Mutating a minibinder against protein-export protein SecB

Target, SecB from a Gammaproteobacteria bacterium: MAEEQKENGGNGEAAGNGAGGGQRFALELIYVKDLSFEVPNAPEVYSEKHAETQVNMNLQNAHKLVADDSYEVSLSISLHATLGERTMFMVELEQAGLFRISGFPDNTMRQLISATCPATLFPYARESVSSTIARGGFPAILLQPINFDALFSQAEAERGRADA

Starting binder: RRERVRLRVVDPDGNVLEVEAPLDVDRPNQYLPVGDTIFGAFLNDDGEWRVVVQRDEPLSPEEFRALVRRFVEQVERLQ

Backbone model:
Amino acid sequence: MAEEQKENGGNGEAAGNGAGGGQRFALELIYVKDLSFEVPNAPEVYSEKHAETQVNMNLQNAHKLVADDSYEVSLSISLHATLGERTMFMVELEQAGLFRISGFPDNTMRQLISATCPATLFPYARESVSSTIARGGFPAILLQPINFDALFSQAEAERGRADA
Amino acid sequence: RRERVRLRVVDPDGNVLEVEAPLDVDRPNQYLPVGDTIFGAFLNDDGEWRVVVQRDEPLSPEEFRALVRRFVEQVERLQ
Repeated sequence: MAEEQKENGGNGEAAGNGAGGGQRFALELIYVKDLSFEVPNAPEVYSEKHAETQVNMNLQNAHKLVADDSYEVSLSISLHATLGERTMFMVELEQAGLFRISGFPDNTMRQLISATCPATLFPYARESVSSTIARGGFPAILLQPINFDALFSQAEAERGRADA
Repeated sequence: RRERVRLRVVDPDGNVLEVEAPLDVDRPNQYLPVGDTIFGAFLNDDGEWRVVVQRDEPLSPEEFRALVRRFVEQVERLQ
């Protein structure tokens, strides 16, 4: 099967199936599945001093197999900004990507899905959260970097020790 | 759905605490920032939660206990 080379030697058409026979990891599509932004105490909240606003955030990932070797991986961010008991704003985001993943041992597959894929999605999710907050008229929030690979590797090491 | 679960919290320096906190048991991989520290909560196949801590600076056992207390307080306030 001839590969379609329509451009002057652009990057990276892989050889056809069977030439490598092995491992594949590719991002095929990135998309937002859900985004909500709420300012339940508008407009009064805009008169508040923002310097002592507390930001509580959690992130969660999920995945599902949607076709042969094709996984939808998502990174969900929940962010709740408060001053005392008063809600300043809330953001909910589900950032997803469609990944082709094949040919890896099970332990590598877990690392890819649980760490590498979320790490790939995180910059896109970070930007969406920050820009949405700014559109709401609040100061930009800098999401701290997360080392998804280090956290997952440490948790896998603890599973082995606990089982020992 | 959120359930109170036993968590074994471990940092890179070998400090360990066992605590109870409400976590969403339908989300087996969670990342929970507390200040400048990130807690990673992972549900294993045996139904046990492992919680690890990523932080640049080492912690004394007293500092670790205080940080874990803040983590539990923050998780208690999640809906």

All structures and binding outcomes here were computed, not measured.

Mutant 1. When Val52 to Leu and Leu78 to Gln were introduced into the starting binder, the first reference, predicted binding declined. Val52, on strand 5, had rested against SecB Leu151, Gln154 and Ala155, and the helix residue Leu78 against SecB Asn58. The mutant could not be placed reliably, leaving the cause unclear, and was dropped.

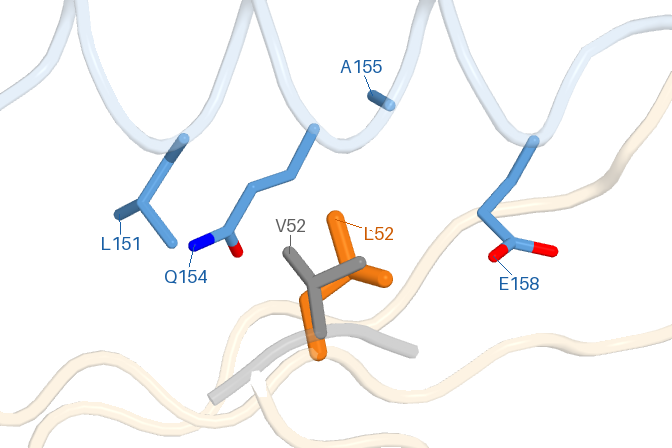
Binder Val52 to Leu near SecB Leu151, Gln154, Ala155 and Glu158, with the old side chain gray, the new one orange and target residues blue. Here and below, any dashes link polar atoms that lie close in one sampled model; the description keeps to bonds found in a majority of the models.

Mutant 2. With Tyr31 to Phe and Arg50 to Gln in the binder, predicted binding fell. On strand 3, Phe31 kept the backbone pairing and hydrophobic contacts but lost tyrosine's hydrogen bond to the SecB Ser114 backbone. Gln50 scarcely reached SecB Glu158, which the longer arginine had lain against. Either loss could have mattered, and neither mutation was kept.

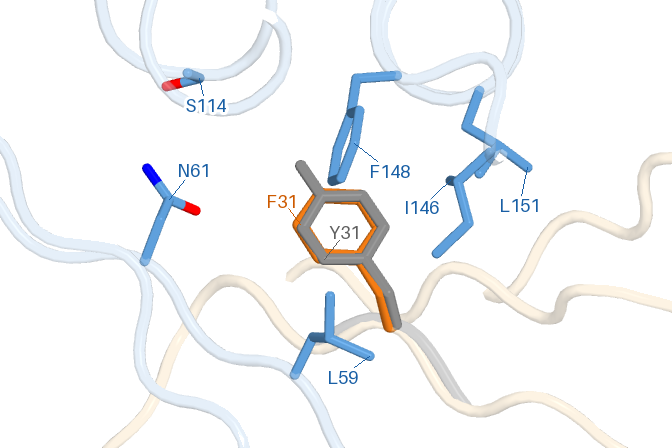
Binder Tyr31 to Phe near SecB Leu59, Ser114, Phe148 and Leu151.

Mutant 3. Once the binder took on Pro28 to Asp and Leu32 to Tyr, its predicted engagement was enhanced. Pro28 had made no lasting contact, whereas Asp28 paired backbones with SecB Asn61, touched Ala62 and hydrogen-bonded to His63. Unlike proline, aspartate has a backbone NH, which may have helped extend the strand pairing. Tyr32 lay on SecB Asn58 as leucine had. Although binder Tyr31 lost its bond to SecB Ser114, this became the reference.

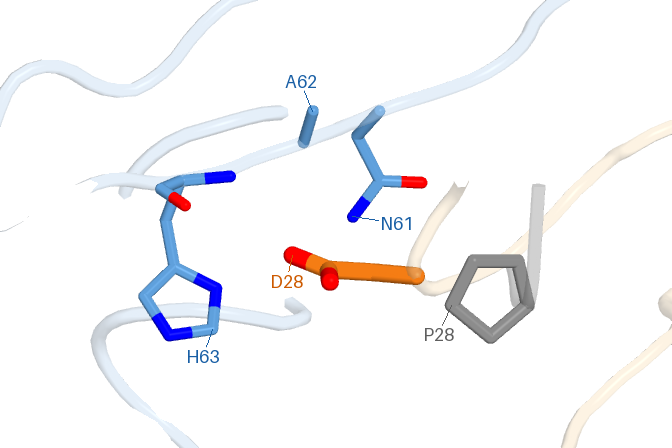
Binder Pro28 to Asp near SecB Asn61, Ala62 and His63.

Mutant 4. The binder with Phe42 to Leu and Val52 to Ile was expected to bind about as well as the reference. On strand 4, Leu42 kept SecB Ala155 but lost Glu158, while Ile52 added SecB Leu151 and Ala155 to its Gln154 contact. Gains and losses along this target helix may have balanced, and the reference stayed.

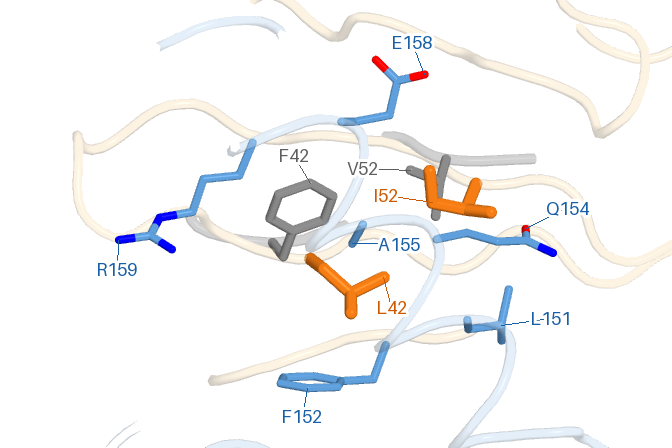
Binder Val52 to Ile and Phe42 to Leu near SecB Leu151, Gln154, Ala155 and Glu158.

Mutant 5. The modelled interaction with a binder carrying Asp28 to Thr, Gln54 to Asp and Asp56 to Asn was essentially unaffected. Thr28 gave up aspartate's contacts, though binder Asn29 regained a hydrogen bond to SecB Asn61. Position 54 still touched SecB Leu151, and 56 had no stable partner. The Asp28 contacts therefore looked dispensable in this combination, which was not kept.

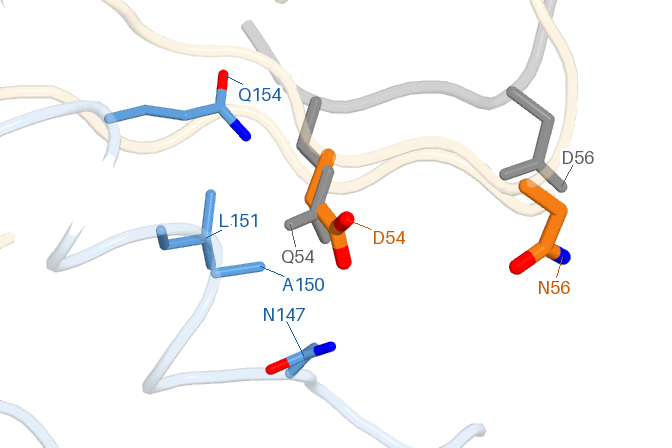
Binder Gln54 to Asp and Asp56 to Asn, with SecB Asn147, Ala150, Leu151 and Gln154.

Mutant 6. Asn44 to Asp, on binder strand 4, seemed to enhance predicted affinity and was carried forward. Aspartate only grazed SecB Arg159, where asparagine had packed, but a negative charge near that arginine plausibly helped. Binder Arg50 also settled against SecB Glu158 and Arg159, and binder Val52 against SecB Leu151.

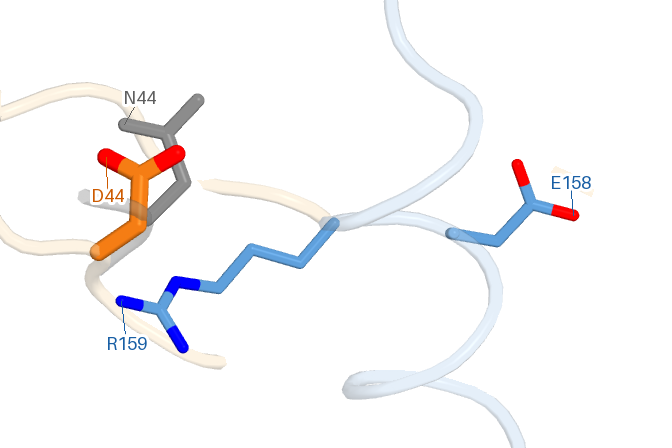
Binder Asn44 to Asp near SecB Glu158 and Arg159.

Mutant 7. When Gln54 to Gly was introduced on binder strand 5, predicted binding held steady. Glutamine had touched SecB Asn147 and Leu151 and hydrogen-bonded to the Asn147 backbone. Glycine made only glancing contacts, suggesting that the side chain contributed little overall. The reference kept Gln54.

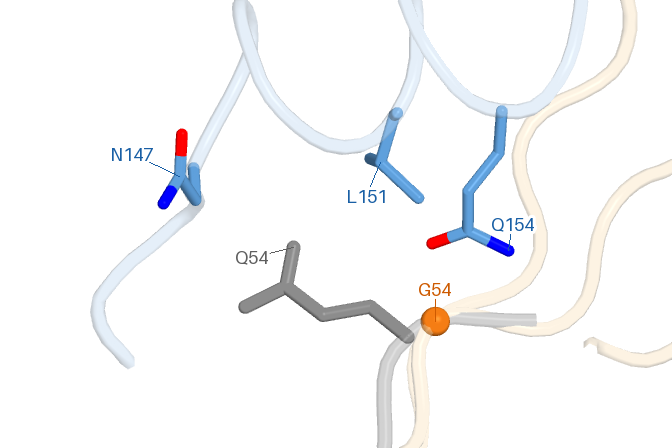
Binder Gln54 to Gly near SecB Asn147, Leu151 and Gln154.

Mutant 8. With Asp13 to Glu and Asp46 to Arg in the binder's loops, computed binding stayed level. Neither aspartate had a stable target contact, nor did Glu13. Arg46 formed a salt bridge with SecB Asp163, but exposed ion pairs often gain little in competition with water. The reference was unchanged.

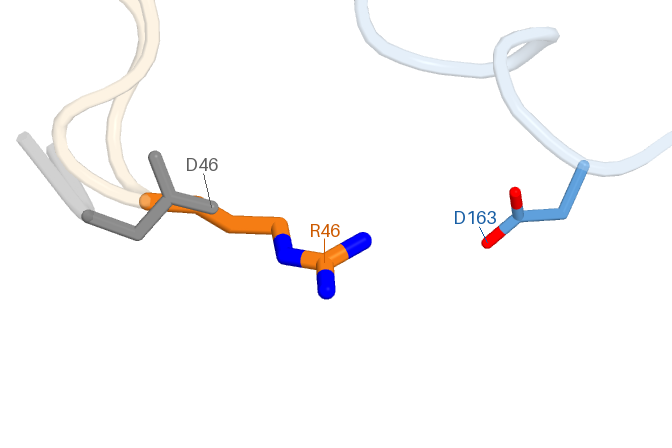
Binder Asp46 to Arg near SecB Asp163.

Mutant 9. After the binder took on Arg27 to Tyr and Phe42 to Ile, its modelled engagement was enhanced, and both were kept. In the loop before strand 3, Tyr27 covered SecB Gln60, Asn61 and Ala62, where arginine had met only Gln60. Ile42 retained SecB Ala155 but lost Leu151 and Phe152, and binder Asp45 gained a salt bridge to SecB Arg110. A flat ring may suit that strand surface, though neither mutation was tested alone.

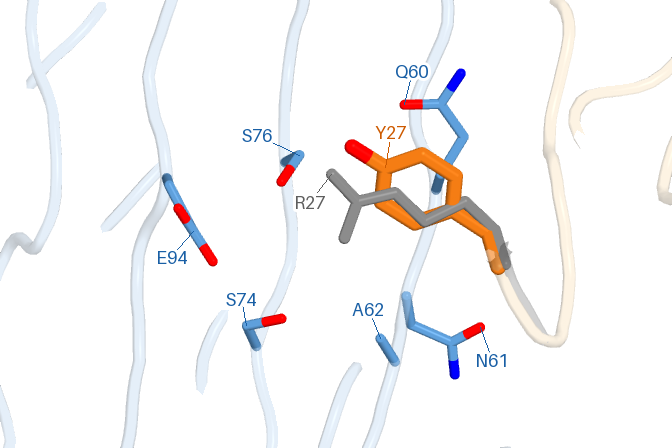
Binder Arg27 to Tyr near SecB Gln60, Asn61 and Ala62.

Mutant 10. The binder with Tyr31 to Leu, Asp45 to Val and Gln54 to Phe was predicted to bind far less tightly than the reference and was discarded. No dependable bound structure emerged. The mutations removed a ring that had sat on SecB Leu59, Phe148 and Leu151, a carboxylate paired with SecB Arg110 and Arg159, and an amide near the backbone of SecB Pro145 and Asn147. Given the tolerance for Gly54, the first two losses seemed likelier causes, although Phe54 might also have been too bulky.

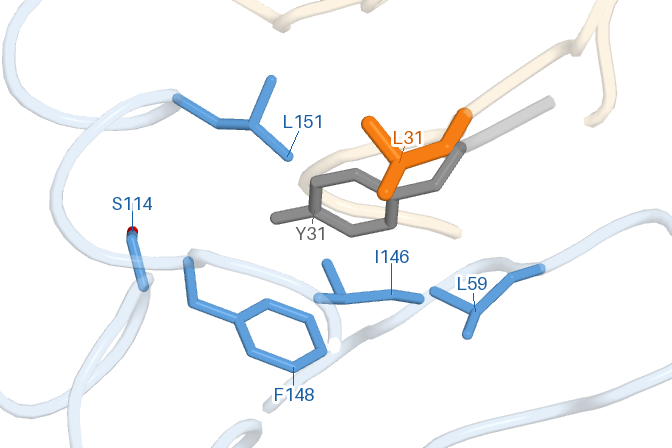
Binder Tyr31 to Leu near SecB Leu59, Phe148 and Leu151.

Mutant 11. The computed interaction with a binder carrying Asp45 to Asn, Asp46 to Asn and Val52 to Phe suffered greatly. Neutral Asn45 lost the salt bridges to SecB Arg110 and Arg159, and Asn46 lost a faint contact with the latter. Phe52 traded SecB Leu151 for Glu158. Lost charge pairing and an oversized ring were both plausible causes, and nothing was kept.

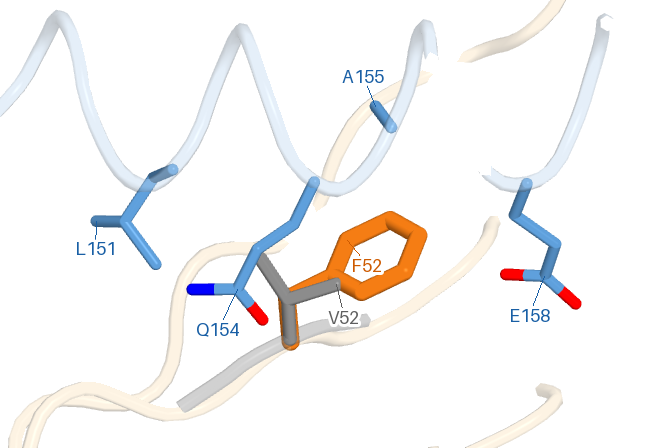
Binder Val52 to Phe near SecB Leu151, Gln154, Ala155 and Glu158.

Mutant 12. Val10 to Lys and Gln30 to Met in the binder seemed to leave predicted affinity intact. On strand 1, Lys10 added a salt bridge to valine's contact with SecB Glu158, perhaps offset by repulsion from SecB Arg161. Met30 rested on SecB Gln60 as glutamine had. The reference stood.

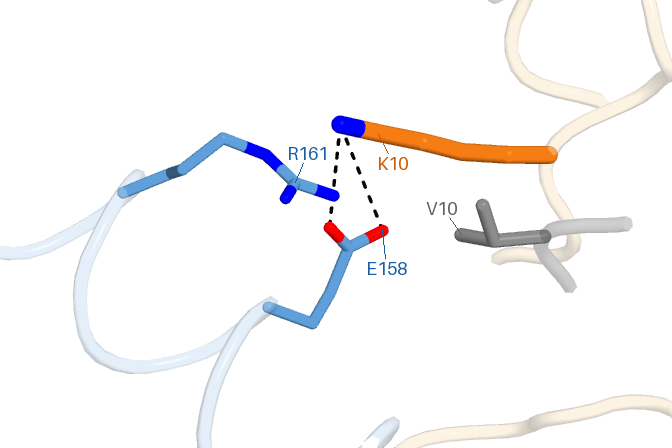
Binder Val10 to Lys near SecB Glu158 and Arg161.

Mutant 13. When Ile42 to Phe and Val52 to Tyr were introduced into the binder, predicted binding declined. Phe42 recovered SecB Leu151 and Phe152, but Tyr52, like Phe52 earlier, exchanged SecB Leu151 for Glu158. A ring at 52 may have fitted poorly against the helix, though the reversion at 42 could also have contributed. Both were dropped.

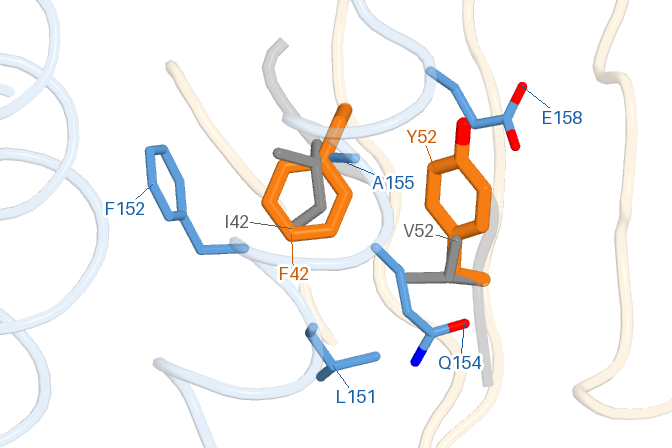
Binder Val52 to Tyr and Ile42 to Phe near SecB Leu151, Phe152, Gln154, Ala155 and Glu158.

Mutant 14. With Pro33 to Met, Leu43 to Arg and Asp46 to Arg in the binder, predicted binding rose, and all three were kept. Pro33 had touched SecB Met57 and Leu59. Met33 paired backbones with Met57 and reached SecB Gln144, giving up Leu59. Arg43 newly brushed SecB Arg110, whose salt bridge with binder Asp45 disappeared. Arg46 bridged to SecB Asp163 but sat near the like-charged Arg159. Since Arg46 had brought no gain in mutant 8, longer strand pairing was a plausible but unproven explanation.

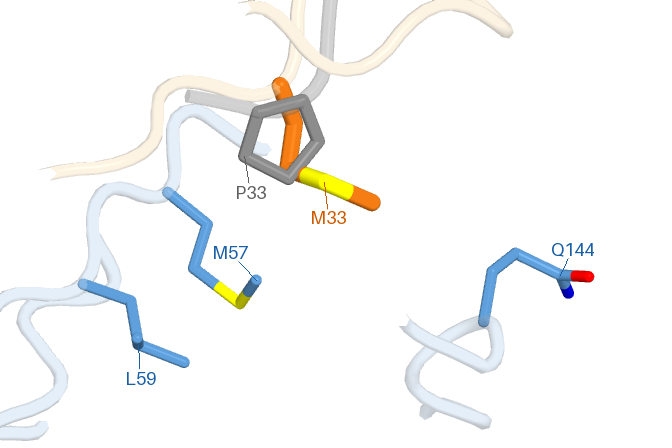
Binder Pro33 to Met near SecB Met57, Leu59 and Gln144.

Mutant 15. Once the binder took on Ile38 to Leu on strand 4, its predicted engagement was preserved. Both isomers lay against SecB Ile146, suggesting that this hydrophobic contact tolerated either branching pattern. Ile38 stayed.

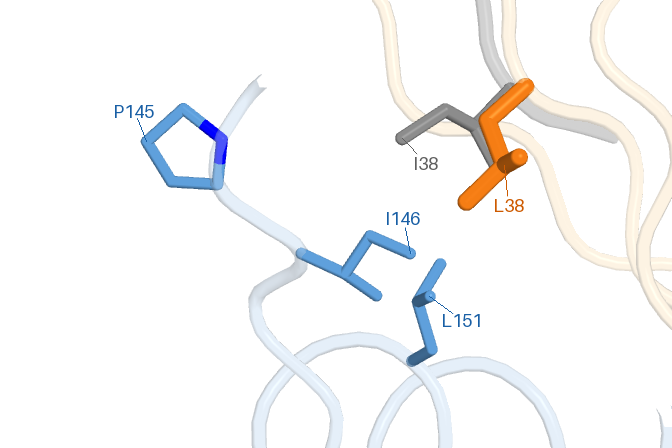
Binder Ile38 to Leu near SecB Pro145, Ile146 and Leu151.

The best design was mutant 14, with a confidently modelled interface and far better predicted binding than the start: RRERVRLRVVDPDGNVLEVEAPLDVDYDNQYYMVGDTIFGAIRDDRGEWRVVVQRDEPLSPEEFRALVRRFVEQVERLQ

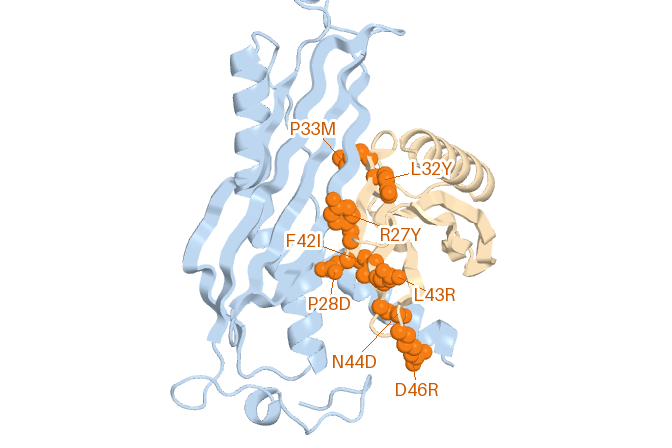
The final complex, with SecB pale blue, the binder pale orange and side chains that differ from the start as orange spheres.

Overall, the predictions favored a binder strand pairing with SecB Met57, Leu59 and Asn61, without proline at binder positions 28 and 33. The preferred strand had Tyr27 just before it, over SecB Gln60 and Ala62, and Tyr31 against SecB Leu59, Phe148 and Leu151. Against the SecB helix around Leu151 and Ala155, they favored compact, branched hydrophobes at binder 42 and 52, with another at 38 for SecB Ile146. Aspartates at binder 44 and 45 suited SecB Arg159, and in the final model both formed salt bridges to it.

The predictions argued against replacing binder Tyr31, neutralizing Asp45 or placing a ring at 52, although each was tested only alongside other mutations. New salt bridges from binder 10 or 46 did not reliably improve predicted binding.